The target is an antibiotic biosynthesis monooxygenase from Actinomycetota: MAVIAVGEMFGISGRREELTTLLERFERWATGEPGCRRYAFTAALADPSRFLLLSEWESQEALDAHYRSDAFADFQLSLDGLLARPSELTVYSLEGALRPVDTRPMDPRDAD

The starting design is an 89-residue minibinder: MDIYERAEEEIERFRNPDAREIAYRALRRLRERGADREALREVYRQGKREFLEANPDYDPASMAAGIRPDDGDGPNVIFHLIADLLRRR

Modelled complex:
């Protein structure tokens, strides 16, 4: 059963570049993990020191392995001193198949 | 009182006996190996693995918010100890 983990991280404003560098590096690593379908940090428009994590995993076991990893342990230690307050996390368990919505414009050459 | 004695006092406050035992093992490793930055990081990794192996029902997602719980009973206890030592180096 696929899962989505949504996190919110509250960066210290004077250390945003350090935090961004760390998040970019960890994102690259996490994207390559077994069972990871998506792993992306995005800065909030209203507060660029606040980051959202959107991640999607093939299973709860894949997400659990992510949190158990030595790389996540290193990430946790590197975050020390970069956050203004505790992060928030919600895990959503998905049932049923994914249904991507096609938003591409019609190519005129395909319209017969 | 040195930083290790202070850490022992903090460990005594935790209610989960597995967490206390793992934290005491982490302190013993640091006393034996020395407490440079690389040693501190490896001690955290090992303590976290030991805790999770001893507590298979612990939800590992709880570590994702892993910032300084005042009253942690899991890998967060070990994180707090190690992070404080890293800051002092």
């Amino acid at each position: 059963m696929a899962v989505i983990a949504v996190g919110e991280m509250f960066g210290i404003s004077g250390r945003r570049e350090e935090l961004t560098t760390l998040l970019e590096r960890f994102e690259r690593w996490a994207t390559g993990e077994p069972g990871c379908r998506r792993y992306a940090f995005t800065a909030a428009l209203a507060d660029p020191s606040r980051f959202l994590l959107l991640s999607e995993w093939e299973s709860q076991e894949a997400l659990d392995a992510h949190y158990r990893s030595d790389a996540f342990a290193d990430f946790q230690l590197s975050l020390d001193g970069l956050l203004a307050r505790p992060s928030e996390l919600t895990v959503y368990s998905l049932e049923g198949a994914l249904r991507p919505v096609d938003t591409r414009p019609m190519d005129p050459r395909d319209a017969d | 009182m040195d930083i290790y004695e202070r850490a022992e006092e903090e460990i005594e406050r935790f209610r989960n006996p597995d967490a206390r035992e793992i934290a005491y093992r982490a302190l013993r490793r640091l006393r034996e190996r020395g407490a440079d930055r690389e040693a501190l990081r490896e001690v955290y990794r090992q303590g976290k693995r030991e805790f999770l192996e001893a507590n298979p029902d612990y939800d590992p997602a709880s570590m994702a918010a892993g910032i300084r719980p005042d009253d942690g009973d899991g890998p967060n206890v070990i994180f707090h100890l190690i992070a404080d030592l890293l800051r002092r180096r």

The site is mostly helical. Target Asp70, Asp74 and Asp80 pair with binder arginines, while target Ala73, Gln76 and Leu77 form a patch covered by binder Tyr44 and Phe79. Binder helix 4 lies against target Asp64, Tyr67, Arg68 and Phe72. All structures and outcomes here are computed, not measured. Each variant changes the binder and is compared with the reference, the best design so far.

The first variant combines Arg68→Pro in a loop with Phe79→Met in helix 5. The arginine forms a salt bridge with target Asp80, and the phenylalanine rests on target Gln76 and Leu77. The pair is predicted to bind worse. Proline makes no lasting contact and methionine reaches only Gln76, so either loss could be responsible.

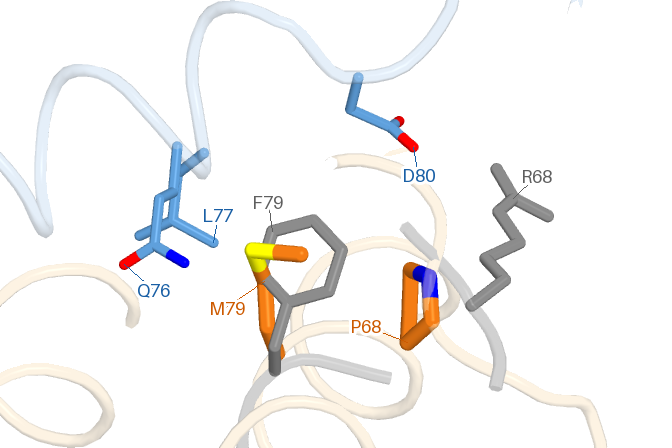
Phe79→Met and Arg68→Pro, with old side chains gray, new ones orange, and target Gln76, Leu77 and Asp80 blue. Throughout, dashed lines are the polar contacts of just the one model drawn; the text counts only contacts that most of the models share.

Leu52→Tyr replaces a helix 3 residue lying against target Arg68, while Phe79→His alters the ring over target Gln76 and Leu77. This is expected to hurt. Both new residues keep those partners, and histidine adds a hydrogen bond to the Gln76 backbone. Partly burying more polar rings may cost more than that bond returns.

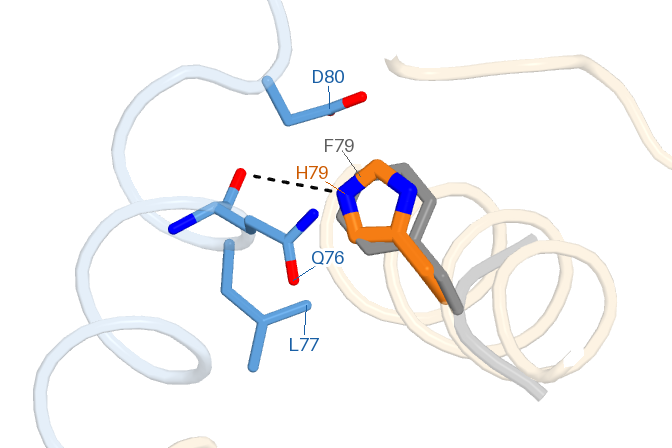
Phe79→His beside target Gln76, Leu77 and Asp80.

Next come Arg29→Glu in helix 2 and Leu40→Val and Leu52→Phe in helix 3. Of the old residues, only Leu52 has a steady partner, target Arg68. The variant outperforms in silico and becomes the reference. Val40 reaches target Leu77, Phe52 lies against Arg68, and binder Met63 trades a backbone hydrogen bond to target Gln76 for contact with target Phe72. Better nonpolar packing is plausible, though no single change can take the credit.

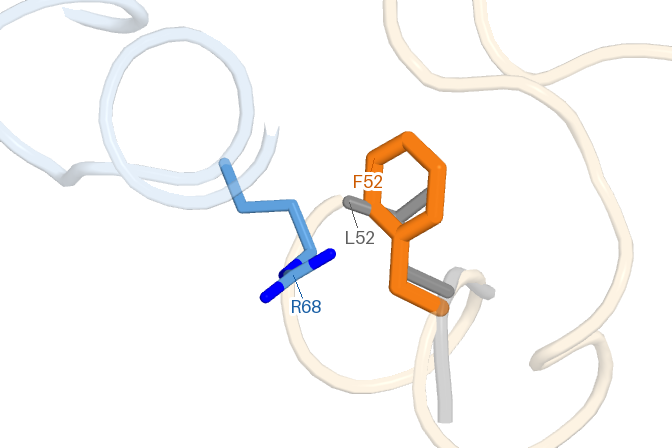
Leu52→Phe next to target Arg68.

Gly47→Ala changes a helix 3 position with no steady target contact, and Ala65→Gln replaces a residue touching target Leu89. Together they are predicted to boost binding, and both are carried into the new reference. Gln65 only grazes target Pro86, Ser87 and Leu89, while binder Ala64 shifts from target Phe72 to Leu89. Ala47 stays off the target but may steady its helix, as alanine often does in place of glycine.

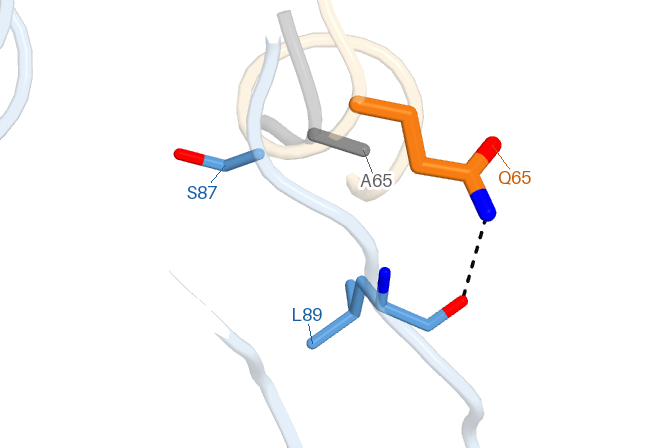
Ala65→Gln near target Ser87 and Leu89.

Ile3→Val in helix 1 and Ile78→Val in helix 5 trim two residues outside the interface. The result is predicted to be deleterious. Neither valine engages the target, but binder Pro56 loses its backbone hydrogen bond to target Arg68. Looser packing within the binder is one possible cause.

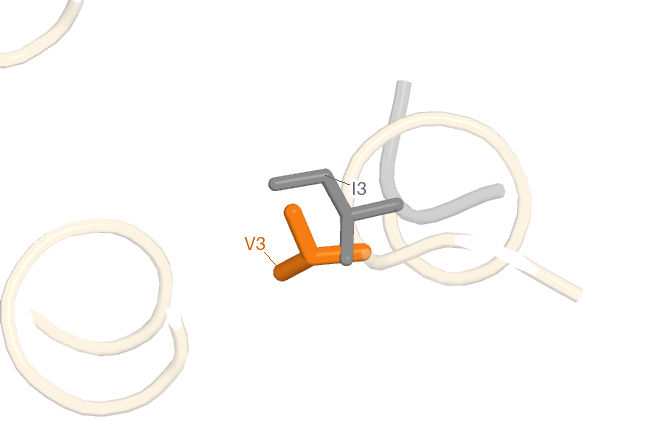
Ile3→Val, with no target residue close enough to draw.

Tyr44→Phe comes with Gly74→Arg in a loop and Ile78→Val. Only Tyr44, in helix 3, contacts the target, covering Ala73, Gln76 and Leu77 and hydrogen bonding to Gln76. This variant underperforms in silico. Phe44 keeps the packing but lacks the hydroxyl for that bond, which may matter, although the accompanying changes cloud the comparison.

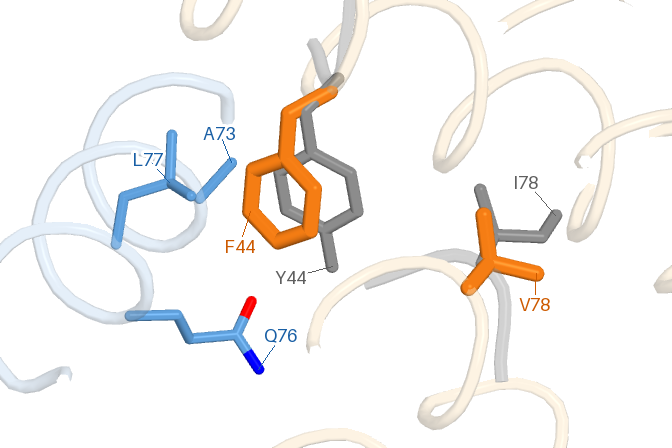
Tyr44→Phe and Ile78→Val with target Ala73, Gln76 and Leu77.

Glu9→Ile and Glu10→Ser in helix 1 join Val77→Pro in helix 5, all at positions without a steady target partner. The set is predicted to be neutral, and the reference stays. The new residues also remain off the target, which may explain why they are tolerated.

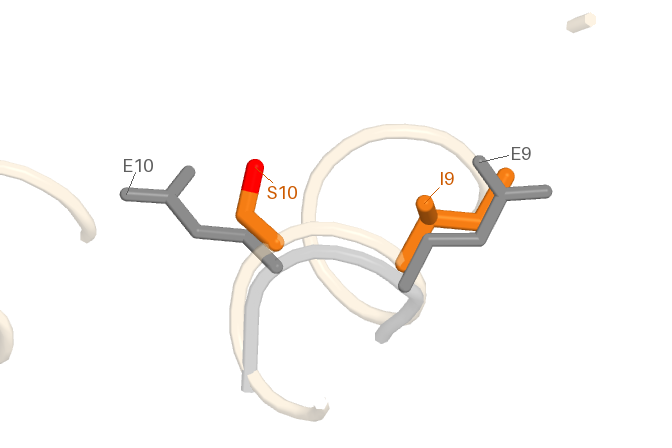
Glu9→Ile and Glu10→Ser, with no target residue near enough to show.

Gly74→Arg and Ile78→Val, both outside the interface, now appear with Tyr44 intact. They are predicted to diminish binding. Neither gains a contact, yet binder Lys48 and Pro56 lose hydrogen bonds to target Ser69 and Arg68, respectively, suggesting an indirect effect. The earlier setback therefore cannot be pinned on Tyr44→Phe.

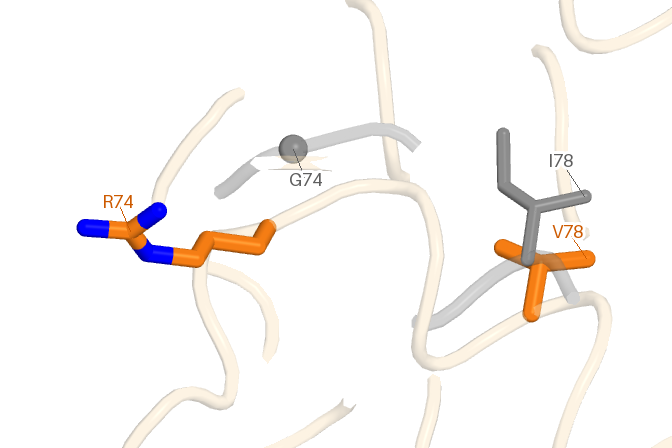
Gly74→Arg and Ile78→Val, with no target residue in drawing range.

Arg41→Ala, Arg49→Ile and Phe79→Tyr come together. In the reference, these helix 3 arginines pair with target Asp74 and Asp70, respectively, and Phe79 covers target Gln76 and Leu77. The variant is predicted to bind far worse. Tyr79 keeps the packing and adds a hydrogen bond to the Gln76 backbone, but both salt bridges vanish. Lost charge pairing seems the likeliest cause.

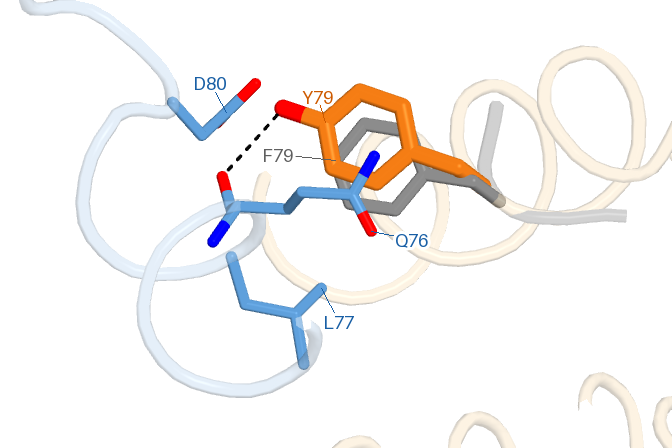
Phe79→Tyr beside target Gln76, Leu77 and Asp80.

Pro75→Val and Val77→Pro move a proline along the start of helix 5, where neither old residue holds the target. This is expected to hurt. The new residues make no steady contact either, so direct interactions do not explain it. Since Pro77 was tolerated in other company, losing Pro75 may disturb how the helix begins.

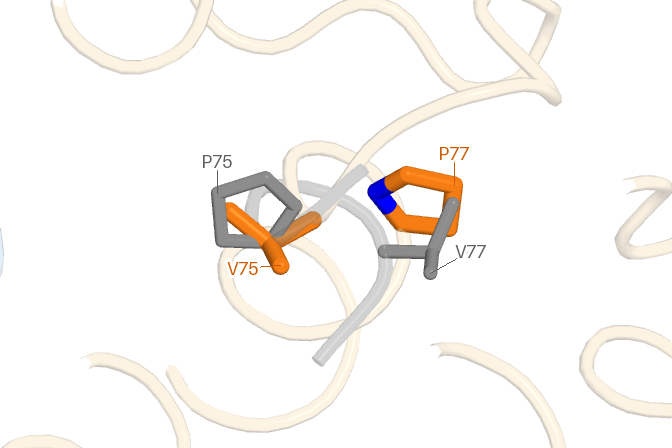
Pro75→Val and Val77→Pro, with no target residue close enough to show.

Another variant combines Tyr44→Phe, Met63→Arg and Phe79→Val. The two old rings share target Gln76 and Leu77, and Met63 in helix 4 touches target Phe72. It underperforms badly in silico. Phe44 loses hold of Gln76, and neither Arg63 nor Val79 keeps a steady contact. Valine is probably too short to replace the ring, and arginine a poor substitute for nonpolar methionine here.

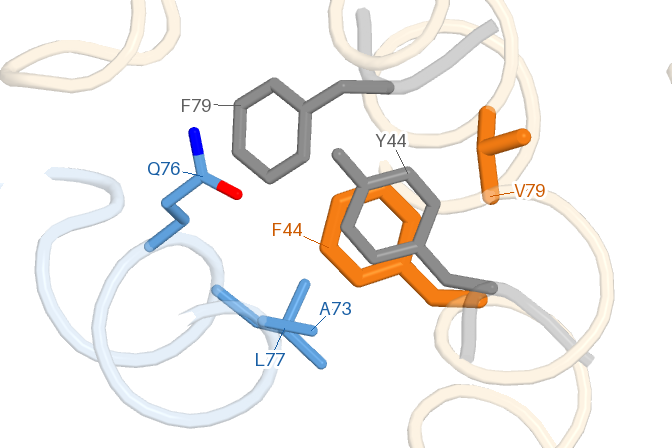
Tyr44→Phe and Phe79→Val with target Ala73, Gln76 and Leu77.

Arg45→Asn, Pro60→Tyr and Gln65→Thr follow. Arg45 in helix 3 bridges target Asp70 and Asp74, Pro60 in helix 4 meets target Asp64 and Arg68, and Gln65 skims the area around target Ser87. The set is predicted to be strongly deleterious. Asn45 hydrogen bonds to Asp70, Tyr60 adds contact with target Tyr67, and Thr65 bonds to Ser87 backbone to backbone. These gains may be outweighed by the lost salt bridges or the loss of proline's rigidity.

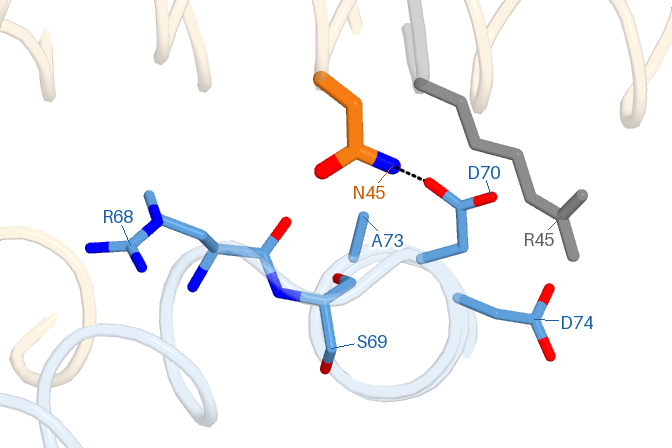
Arg45→Asn among target Arg68, Ser69, Asp70, Ala73 and Asp74.

Val40→Ile, Arg41→Ile and Met63→Tyr replace residues that contact target Leu77, Asp74 and Phe72, respectively. They are predicted to diminish binding sharply. Ile41 touches Leu77 in place of residue 40 but cannot form a salt bridge, and Tyr63 leaves Phe72 while its backbone bonds to target Gln76. Again, a nonpolar residue at position 41 may leave the acidic surface poorly matched.

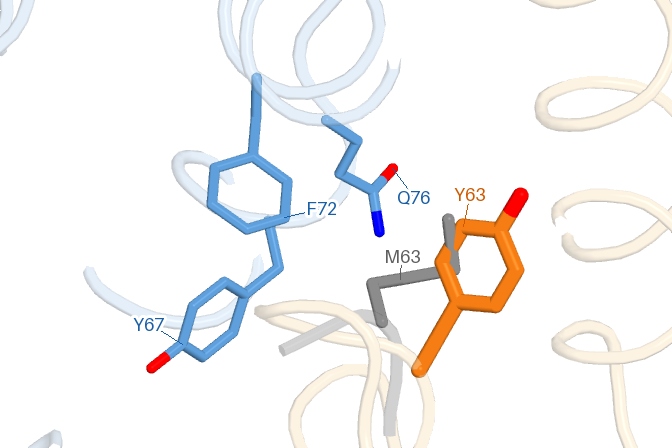
Met63→Tyr near target Tyr67, Phe72 and Gln76.

Arg41→Val and Tyr44→Leu alter the partner of target Asp74 and the ring over target Ala73, Gln76 and Leu77. This pair is expected to hurt a great deal. Val41 hardly reaches the target, and Leu44 retains only Leu77. The smaller aliphatic side chains apparently supply neither the polar bonds nor the coverage this surface favors.

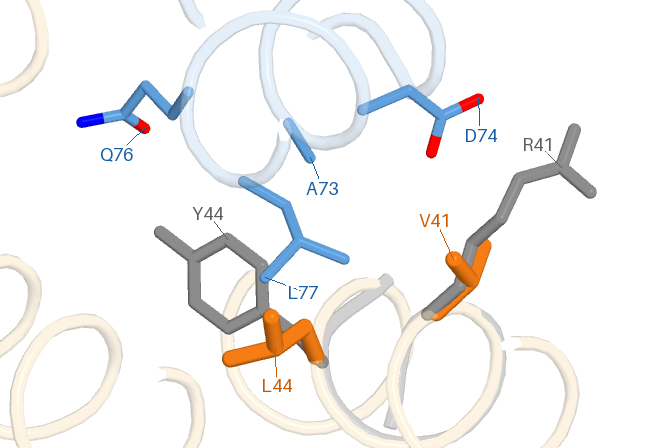
Tyr44→Leu and Arg41→Val with target Ala73, Asp74, Gln76 and Leu77.

Lys48→Arg is combined with Pro60→Ile and Ala61→Ile. From helix 3, Lys48 hydrogen bonds to the backbone of target Tyr67 and Ser69, while Pro60 touches target Asp64 and Arg68, and Ala61 touches Tyr67. The variant is predicted to bind much worse. Arg48 keeps the Tyr67 bond but swaps Ser69 for target Gln76. Ile60 exchanges Arg68 for Tyr67, and Ile61 moves to target Val91. Arginine may fit the backbone site less well despite its charge, or the branched residues may crowd helix 4.

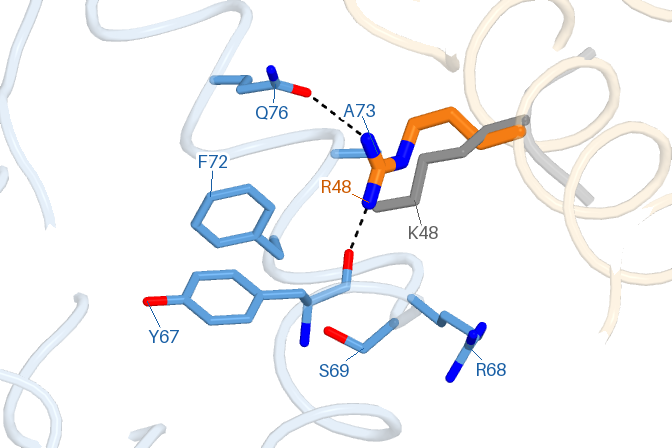
Lys48→Arg among target Tyr67, Arg68, Ser69, Phe72, Ala73 and Gln76.

Arg45→Lys, Lys48→Asp and Arg87→Lys affect, in turn, the bridges to target Asp70 and Asp74, the bonds to target Tyr67 and Ser69, and helix 5's bridge to target Asp80. The combination is predicted to be highly deleterious. The new lysines keep the Asp74 and Asp80 bridges, but Lys45 drops the one to Asp70 and Asp48 makes neither backbone bond. A carboxylate cannot donate hydrogen bonds to carbonyl oxygens, which makes position 48 the main suspect.

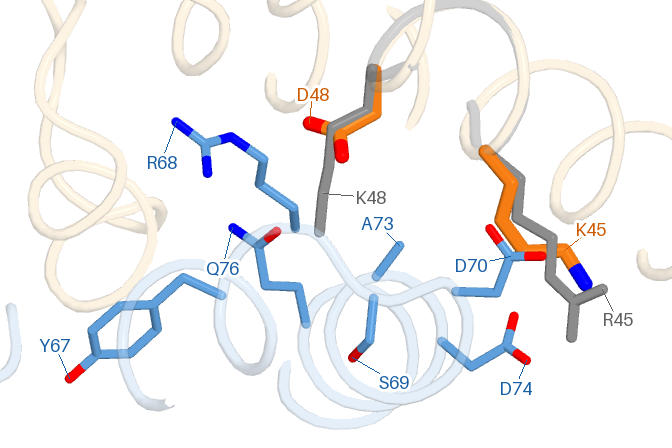
Lys48→Asp and Arg45→Lys with target Tyr67, Arg68, Ser69, Asp70 and Asp74.

Arg37→Asn and Lys48→Gln replace a helix 3 residue that just brushes target Leu77 and the lysine bonded to target Tyr67 and Ser69. This variant underperforms in silico. Asn37 has no steady contact, and Gln48 only skims the lysine's site. All three replacements of Lys48 lose at least one backbone bond, suggesting that both its charge and its shape matter, though none was tried alone.

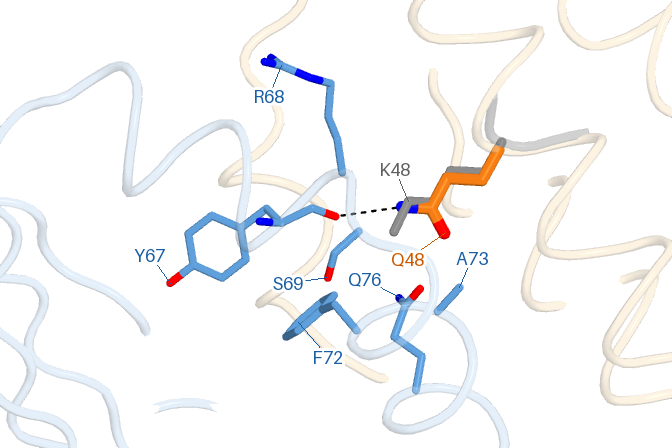
Lys48→Gln among target Tyr67, Arg68, Ser69, Phe72, Ala73 and Gln76.

The best design carries Arg29→Glu, Leu40→Val, Gly47→Ala, Leu52→Phe and Ala65→Gln. It has a confidently modelled interface and is predicted to bind far better than the start: MDIYERAEEEIERFRNPDAREIAYRALRELRERGADREAVREVYRQAKREFFEANPDYDPASMAQGIRPDDGDGPNVIFHLIADLLRRR

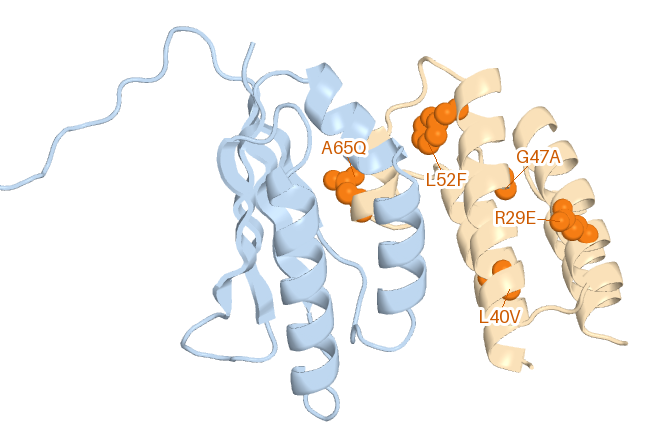
The final complex, with the target pale blue, the binder pale orange and side chains that differ from the start as orange spheres.

For this target, the predictions favor a positively charged helix with aromatic packing at its center. Binder arginines at 41, 45 and 49 meet target Asp70 and Asp74, a basic residue at 87 meets target Asp80, and lysine at 48 bonds to the backbone of target Tyr67 and Ser69. Binder Tyr44 and Phe79 cover the patch around target Gln76 and Leu77, with Val40 alongside. Binder Phe52 rests on target Arg68, while Pro60, Ala61, Met63 and Ala64 give helix 4 a nonpolar face for the region around target Tyr67 and Phe72.

The predictions disfavor variants that give up those salt bridges, replace Lys48, shrink the rings at 44 and 79, or put a more polar ring at 79, even when new hydrogen bonds appear. They also counsel care at binder positions 74, 75 and 78, outside the interface. Because the changes came in groups, each of these preferences is an inference.